Researcher: Which surface does this nanobody cover on its target, a DUF4352 domain-containing protein from Actinomycetota?

The target sequence: MAKVQAAILSDVAYIRDGLVYLLAGGINRVTTELPGTLNVALTVMVELEAIEFGQTHQITVKIVHADSATRVGEASGQFHSGDTSKLGPGEPMLLPLVVPLKGINLPMYGPYDIHVSVNGEPQQLLTFRALAPRR

The starting nanobody: QVQLVESGGGLVQPGGSLRLSCAASGFLERYQSESWVRQAPGEGFEWVSSITDVFIWIDGDSAKGRFTTSRDDAKNTLYLQMSNLQPEDTGVYYCATEEQPKGGLPEESWGQGTQVTVSS

In silico complex, binder last:
Amino acid sequence: MAKVQAAILSDVAYIRDGLVYLLAGGINRVTTELPGTLNVALTVMVELEAIEFGQTHQITVKIVHADSATRVGEASGQFHSGDTSKLGPGEPMLLPLVVPLKGINLPMYGPYDIHVSVNGEPQQLLTFRALAPRR
Amino acid sequence: QVQLVESGGGLVQPGGSLRLSCAASGFLERYQSESWVRQAPGEGFEWVSSITDVFIWIDGDSAKGRFTTSRDDAKNTLYLQMSNLQPEDTGVYYCATEEQPKGGLPEESWGQGTQVTVSS
């Protein structure tokens, strides 16, 4: 089944010729006054086996404030393999997806969890902290 | 240079539907992604949806069965179908694309926006 091989937060991400270009990859802290706003790109690298080509797949991203269990964001998408004609027999595809997590309200300081699911199956957990500016 | 023209906005009652269109002039083959972005009065920008050749993304609680997005390559047109509209959906809806110049980083192009107003 479709499997997430990697996920990373960055300021900017885009895909060119099947490769991901990232600026400021590895975000795990957001310094902000409250109410704050999350503005990042989530890159998700999905591996598809050949049997999964031509199918429509689902991805869901949920953002939760970990200490209070308050959901602060949720979004979903659909994806498919696209052109597979250049792959060898049985060769898996590594498909990058860029999920914009922009304009997400952050009502509280502390840890947040980002849960990534594919076809209803939990695949990745990323975390970041919202922190007050230093005085 | 690509120019983007949004249309389809207007005044609608709660529970109503609208289909927004974004007509692009220029070569759509150069775009990495196409997005709908909205701004409520006094608020920041909120990304509503994005679409590429292989990926359709719909954000937030509005994505829970109310909005769909699609692209018609023959007409160079991006659509946002909105149903069961509520007053909190009121705002200006923009179409945005990323253009990828040869040898450079992608640049965003934005339309002028179309107003959606949901009130009784």

Modeller: It covers a patch of beta strands and an adjoining loop. All structures and binding effects here are computed rather than measured, so they may be mistaken. Numbering runs sequentially along each chain, without an antibody scheme.

CDR2 and the framework just after it lie along a target strand, making backbone hydrogen bonds with the target's Glu74, Ser76, Gln78 and His80. Binder Asp61 forms a salt bridge with target Arg71, while CDR3 reaches target Tyr14.

Researcher: What does Phe55→Gly in CDR2 do?

Modeller: Predicted binding is greatly reduced. Phe55 rests against the target's Ile59, Gly77, Phe79, Leu97 and Val99, and with glycine no reliable complex emerges. Losing the ring probably uncovers this hydrophobic patch and loosens the backbone.

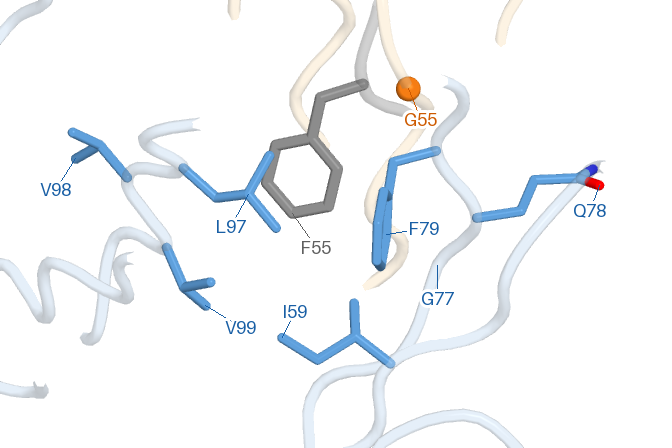
Phe55→Gly near target Ile59, Phe79 and Leu97, with the old side chain gray, the new residue orange and target residues blue. These views use one predicted model apiece and draw its polar contacts as dashes; some don't hold up in repeat predictions, and the text doesn't count them.

Researcher: And Leu105→Val in CDR3?

Modeller: Predicted binding is unchanged. Leucine only grazes target Tyr14, whereas valine meets target Val12 and Leu23. The new nonpolar contacts bring no evident gain, so we keep leucine.

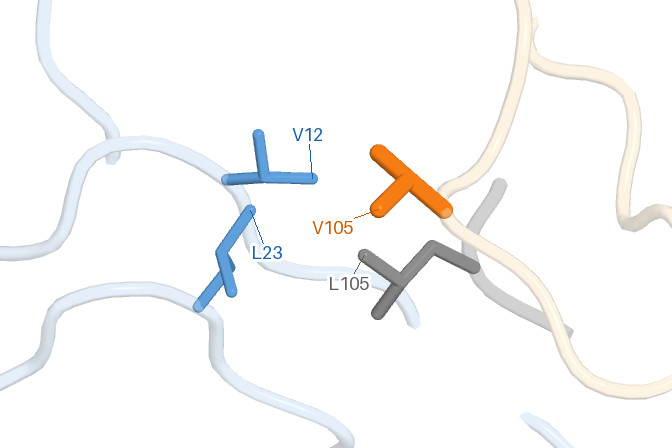
Leu105→Val beside target Val12 and Leu23, with the old binder overlaid on the new pose.

Researcher: What about Asp53→Tyr and Phe55→Ile in CDR2, with Gln100→Ile in CDR3?

Modeller: Computed binding drops sharply, leaving no dependable pose. Beforehand, Asp53's backbone bonds to target His80, Phe55 covers the hydrophobic patch, and Gln100 brushes target Ile15 and Arg16. This step cannot separate the three mutations' effects.

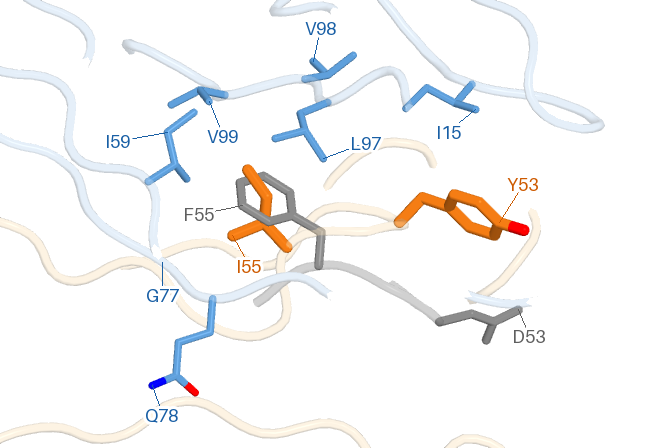
Phe55→Ile and Asp53→Tyr near target Ile15, Ile59 and Leu97.

Researcher: How does Pro106→Leu in CDR3 fare?

Modeller: The modelled interaction is about as strong as before. Leucine keeps proline's contact with target Tyr14 and adds target Val12. Either nonpolar side chain seems to serve, and proline stays.

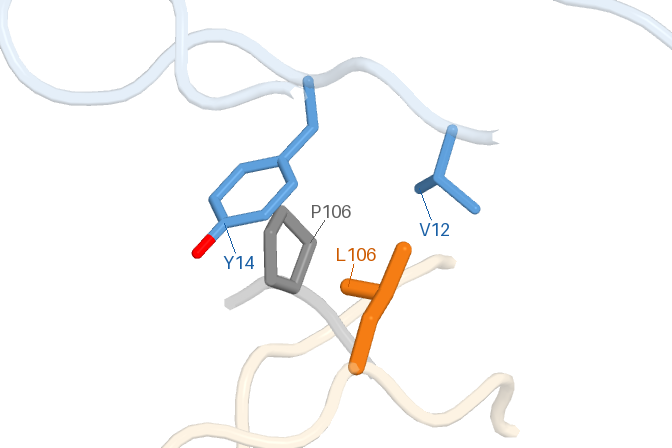
Pro106→Leu beside target Val12 and Tyr14, with the old binder overlaid on the new pose.

Researcher: Suppose we make Leu105→His.

Modeller: Computed binding holds level. Histidine trades a glancing contact with target Tyr14 for packing against target Leu23. A more polar ring is tolerated, but isn't adopted.

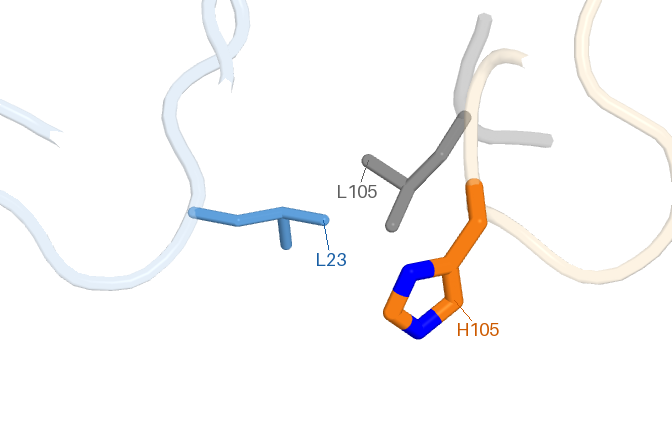
Leu105→His beside target Leu23, with the old binder overlaid on the new pose.

Researcher: And Gln32→Lys in CDR1, with Phe55→Pro and Ile56→Val?

Modeller: The modelled interaction gets much weaker. Gln32 normally bonds to the backbone of target Ile15, and Ile56 pairs with target Gln78, but the variant has no trustworthy placement. Proline removes Phe55's ring and fits strands poorly, making it a suspect, though it isn't isolated.

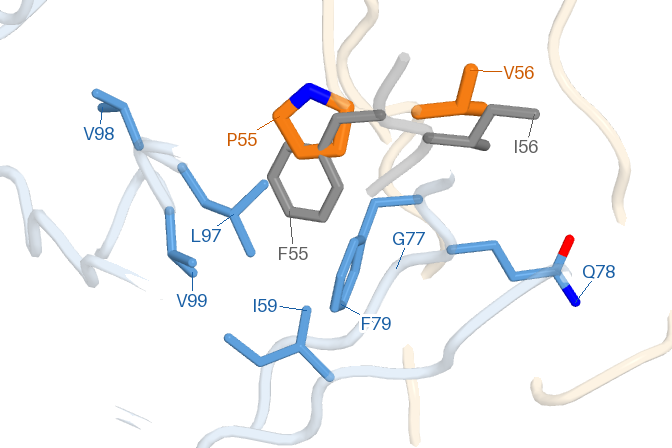
Phe55→Pro and Ile56→Val near target Gln78, Phe79 and Leu97.

Researcher: What happens with Gln32→His, Trp57→Thr and Pro106→Asn, one in each CDR?

Modeller: Predicted binding falls steeply, and the pose becomes uncertain. Trp57 spreads across the target's Val61, Ala75, Ser76, Gly77, Val99 and Pro100, which threonine could hardly cover. The contacts with target Ile15 and Tyr14 are also at stake, so the cause may be shared.

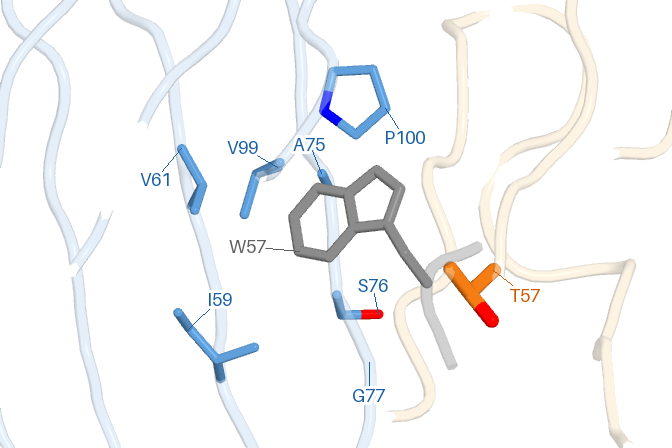
Trp57→Thr near target Val61, Ala75, Val99 and Pro100.

Researcher: Does Leu105→Met change anything?

Modeller: Predicted binding stays about the same, so leucine remains. Methionine settles against target Leu23, where leucine skims target Tyr14. With valine and histidine also neutral, this position appears to contribute little.

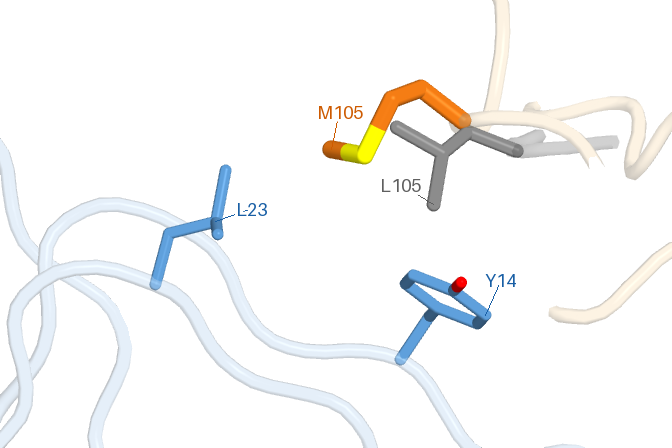
Leu105→Met beside target Tyr14 and Leu23.

Researcher: What about Trp57→Ser alone?

Modeller: Computed binding goes far down, with no convincing complex. This isolates position 57: a small polar side chain probably cannot replace tryptophan's cover over target Val61, Val99 and Pro100.

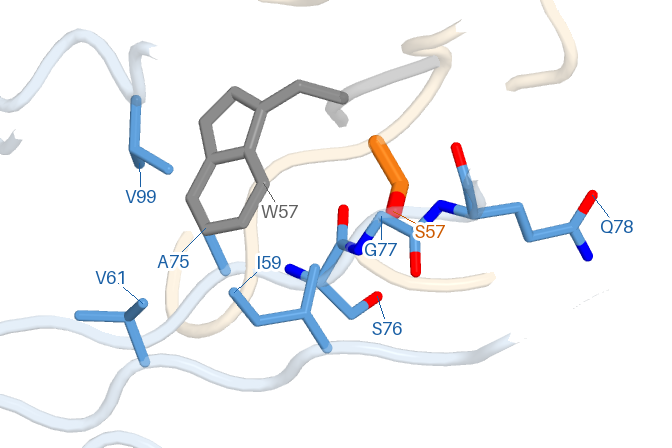
Trp57→Ser near target Val61, Ala75 and Val99, with the variant overlaid on the earlier pose.

Researcher: Take Asp53→Asn, Phe55→Lys and Trp57→Tyr together.

Modeller: Predicted binding is essentially unchanged, but the nanobody shifts. Lys55 hardly reaches the target, and binder residues 54, 56 and 58 lose their backbone bonds. Instead, Tyr57 pairs with target Ser76, Asn53 bonds to the backbone of target Pro96 and Val98, and binder Thr52 engages target Val98 and Pro100. This different arrangement may offset the lost packing. It isn't carried forward.

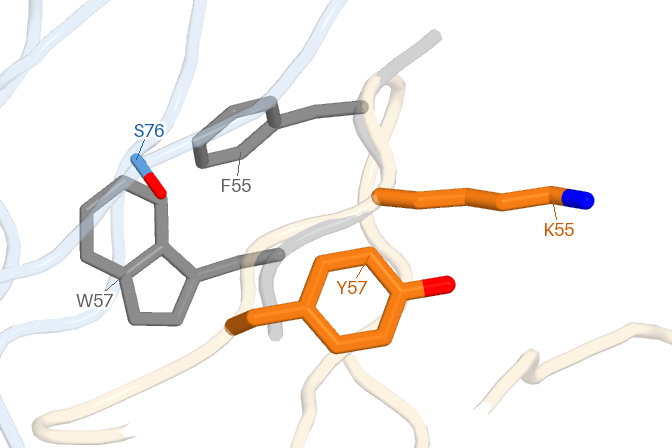
Trp57→Tyr and Phe55→Lys near target Ser76, with the old binder overlaid on the new pose.

Researcher: And Phe55→Tyr, Gln100→Pro and Pro106→Ser?

Modeller: The modelled interaction weakens greatly, and no pose is credible. Tyrosine could push a hydroxyl into Phe55's hydrophobic patch. Equally, moving proline within CDR3 could reshape the loop facing target Tyr14 and Arg16.

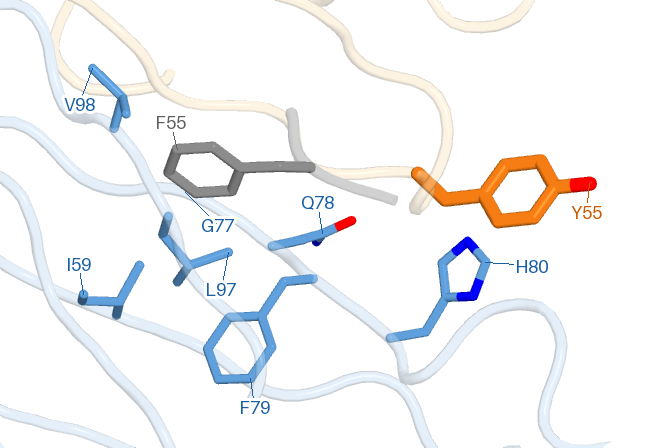
Phe55→Tyr near target Ile59, Phe79 and Leu97, with the variant overlaid on the earlier pose.

Researcher: How about Ser50→Leu and Ile56→Leu in CDR2, plus Pro106→Leu?

Modeller: Computed binding is about level. Leu50 presses on target Pro100, which serine scarcely reaches, while binder Phe55 loses target Phe79. Leu56 keeps the bond to target Gln78, which needs only backbone atoms, and Leu106 still meets target Tyr14. The starting sequence remains the best design so far.

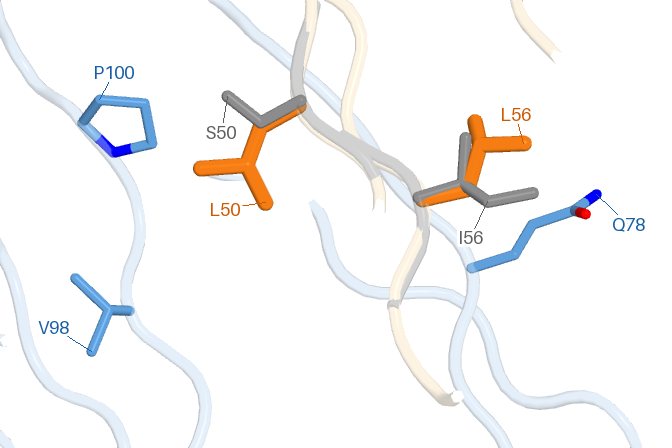
Ile56→Leu and Ser50→Leu near target Gln78, Val98 and Pro100.

Researcher: What do Phe55→Ile, Trp57→Leu and Asp59→Ala do, all in CDR2?

Modeller: Predicted binding is improved, making this the best design so far. Ile55 keeps target Phe79 and Leu97, and Leu57 keeps target Val99, both covering less than the aromatics. Ala59, like aspartate, only skirts target Glu74 and Ala75, while framework Trp47 gains packing on that alanine.

Smaller hydrophobic side chains may let the strands sit more comfortably, and removing a negative charge near target Glu74 may ease repulsion. No single mutation can take the credit, and all three carry forward. Evidently Ile55 is acceptable in this company, despite its earlier showing.

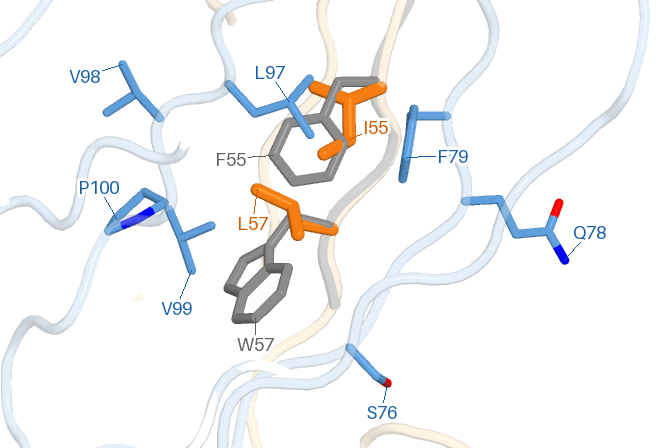
Trp57→Leu and Phe55→Ile near target Phe79, Leu97 and Val99.

Researcher: From there, Ile55→Leu?

Modeller: Predicted binding is unchanged. Leucine meets the same target residues, Phe79 and Leu97, suggesting that hydrophobic bulk matters more than branching. Isoleucine stays.

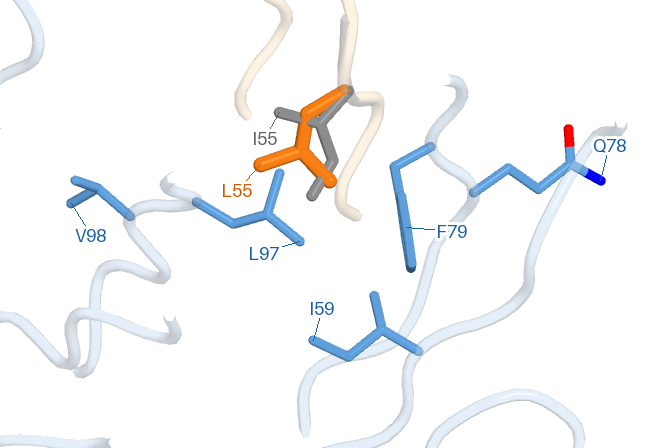
Ile55→Leu beside target Phe79 and Leu97.

Researcher: And Ile55→Lys and Ile56→His, with Lys102→Glu in the binder's CDR3?

Modeller: Computed binding goes down heavily, without a reliable pose. Originally, Ile56 pairs with target Gln78 and binder Lys102 just brushes target Arg16. A charge probably suits Ile55's hydrophobic patch poorly; the earlier Lys55 is tolerated in a shifted complex. The other mutations may contribute too.

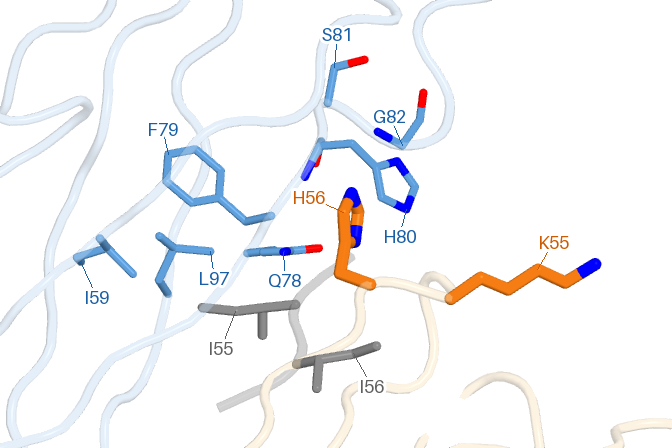
Ile55→Lys and Ile56→His near target Gln78, Phe79 and Leu97, with the variant overlaid on the earlier pose.

Researcher: What about Val54→Asn, Ile55→Gly and Pro106→Asp?

Modeller: Predicted binding is much reduced, and the placement is again unresolved. Val54's backbone bond to target His80, Ile55's packing and Pro106's contact with target Tyr14 are all exposed to change. Glycine is a likely contributor, given its effect alone in the starting design.

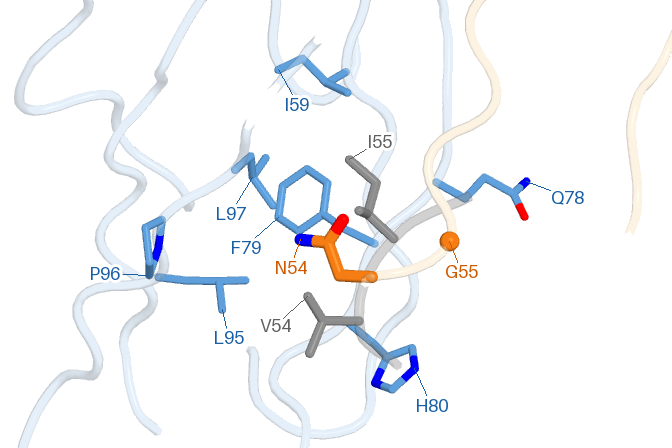
Val54→Asn and Ile55→Gly near target Phe79, His80 and Leu97.

Researcher: How does Ser50→Asn fare?

Modeller: The modelled interaction gets weaker, so serine stays. Asparagine packs against target Pro100, which serine hardly contacts, and binder Gln100 gains a backbone hydrogen bond to target Arg16. These added contacts don't explain the loss, though burying a polar amide might be costly.

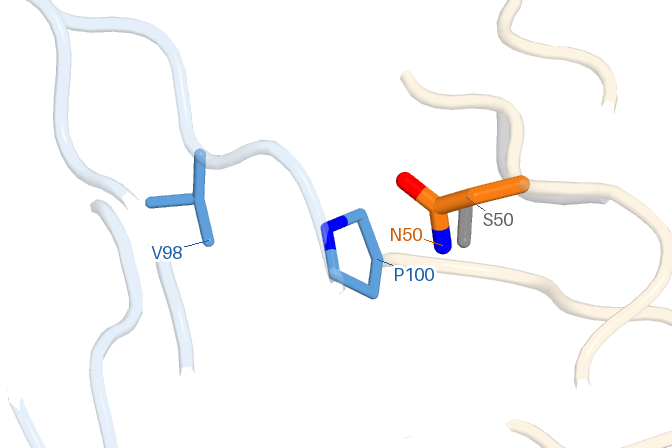
Ser50→Asn beside target Val98 and Pro100.

Researcher: And Gln100→Trp?

Modeller: Computed binding goes up, and the mutation is kept. In the best design so far, glutamine packs only on target Arg16. Tryptophan reaches the target's Tyr14, Arg16 and Tyr21, and binder Glu98 gains contact with Tyr14. A broad aromatic ring plausibly suits this mix of tyrosine rings and arginine's flat, charged end.

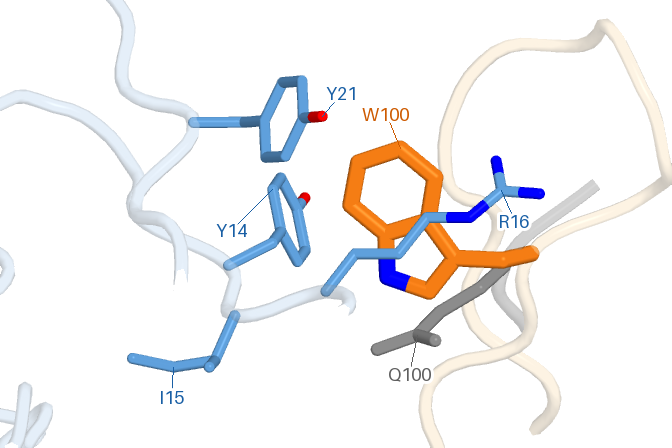
Gln100→Trp beside target Tyr14, Arg16 and Tyr21.

Researcher: Which design comes out best overall?

Modeller: The one carrying Phe55→Ile, Trp57→Leu, Asp59→Ala and Gln100→Trp. Its predicted binding is greatly improved over the start, with a confidently modelled interface.

Its sequence: QVQLVESGGGLVQPGGSLRLSCAASGFLERYQSESWVRQAPGEGFEWVSSITDVIILIAGDSAKGRFTTSRDDAKNTLYLQMSNLQPEDTGVYYCATEEWPKGGLPEESWGQGTQVTVSS

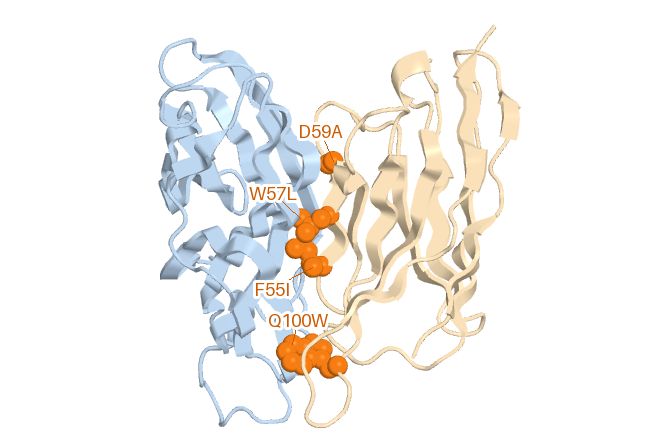
The final complex, with the target pale blue, the binder pale orange and side chains that differ from the start as orange spheres.

Researcher: So what does this target want from a binder?

Modeller: The predictions favor a binder strand whose residues 54, 56, 58 and 60 pair through their backbone with the target's His80, Gln78, Ser76 and Glu74. Between them belong hydrophobic side chains: isoleucine or leucine at 55 against target Phe79 and Leu97, and leucine at 57 against target Val99, accompanied by alanine at 59.

They also favor tryptophan at binder position 100, across target Tyr14, Arg16 and Tyr21. Binder Trp47 adds packing and a backbone bond to target Lys102, and Asp61 keeps its salt bridge with target Arg71, though it sits near the like-charged Glu74. Neither is varied here. Binder position 105 looks permissive, and 106 accepts proline or leucine.

They argue against glycine at 55, serine at 57 and asparagine at 50, and less firmly against proline or polar groups at 55 in this pose. Extra contacts alone do not ensure better predicted binding.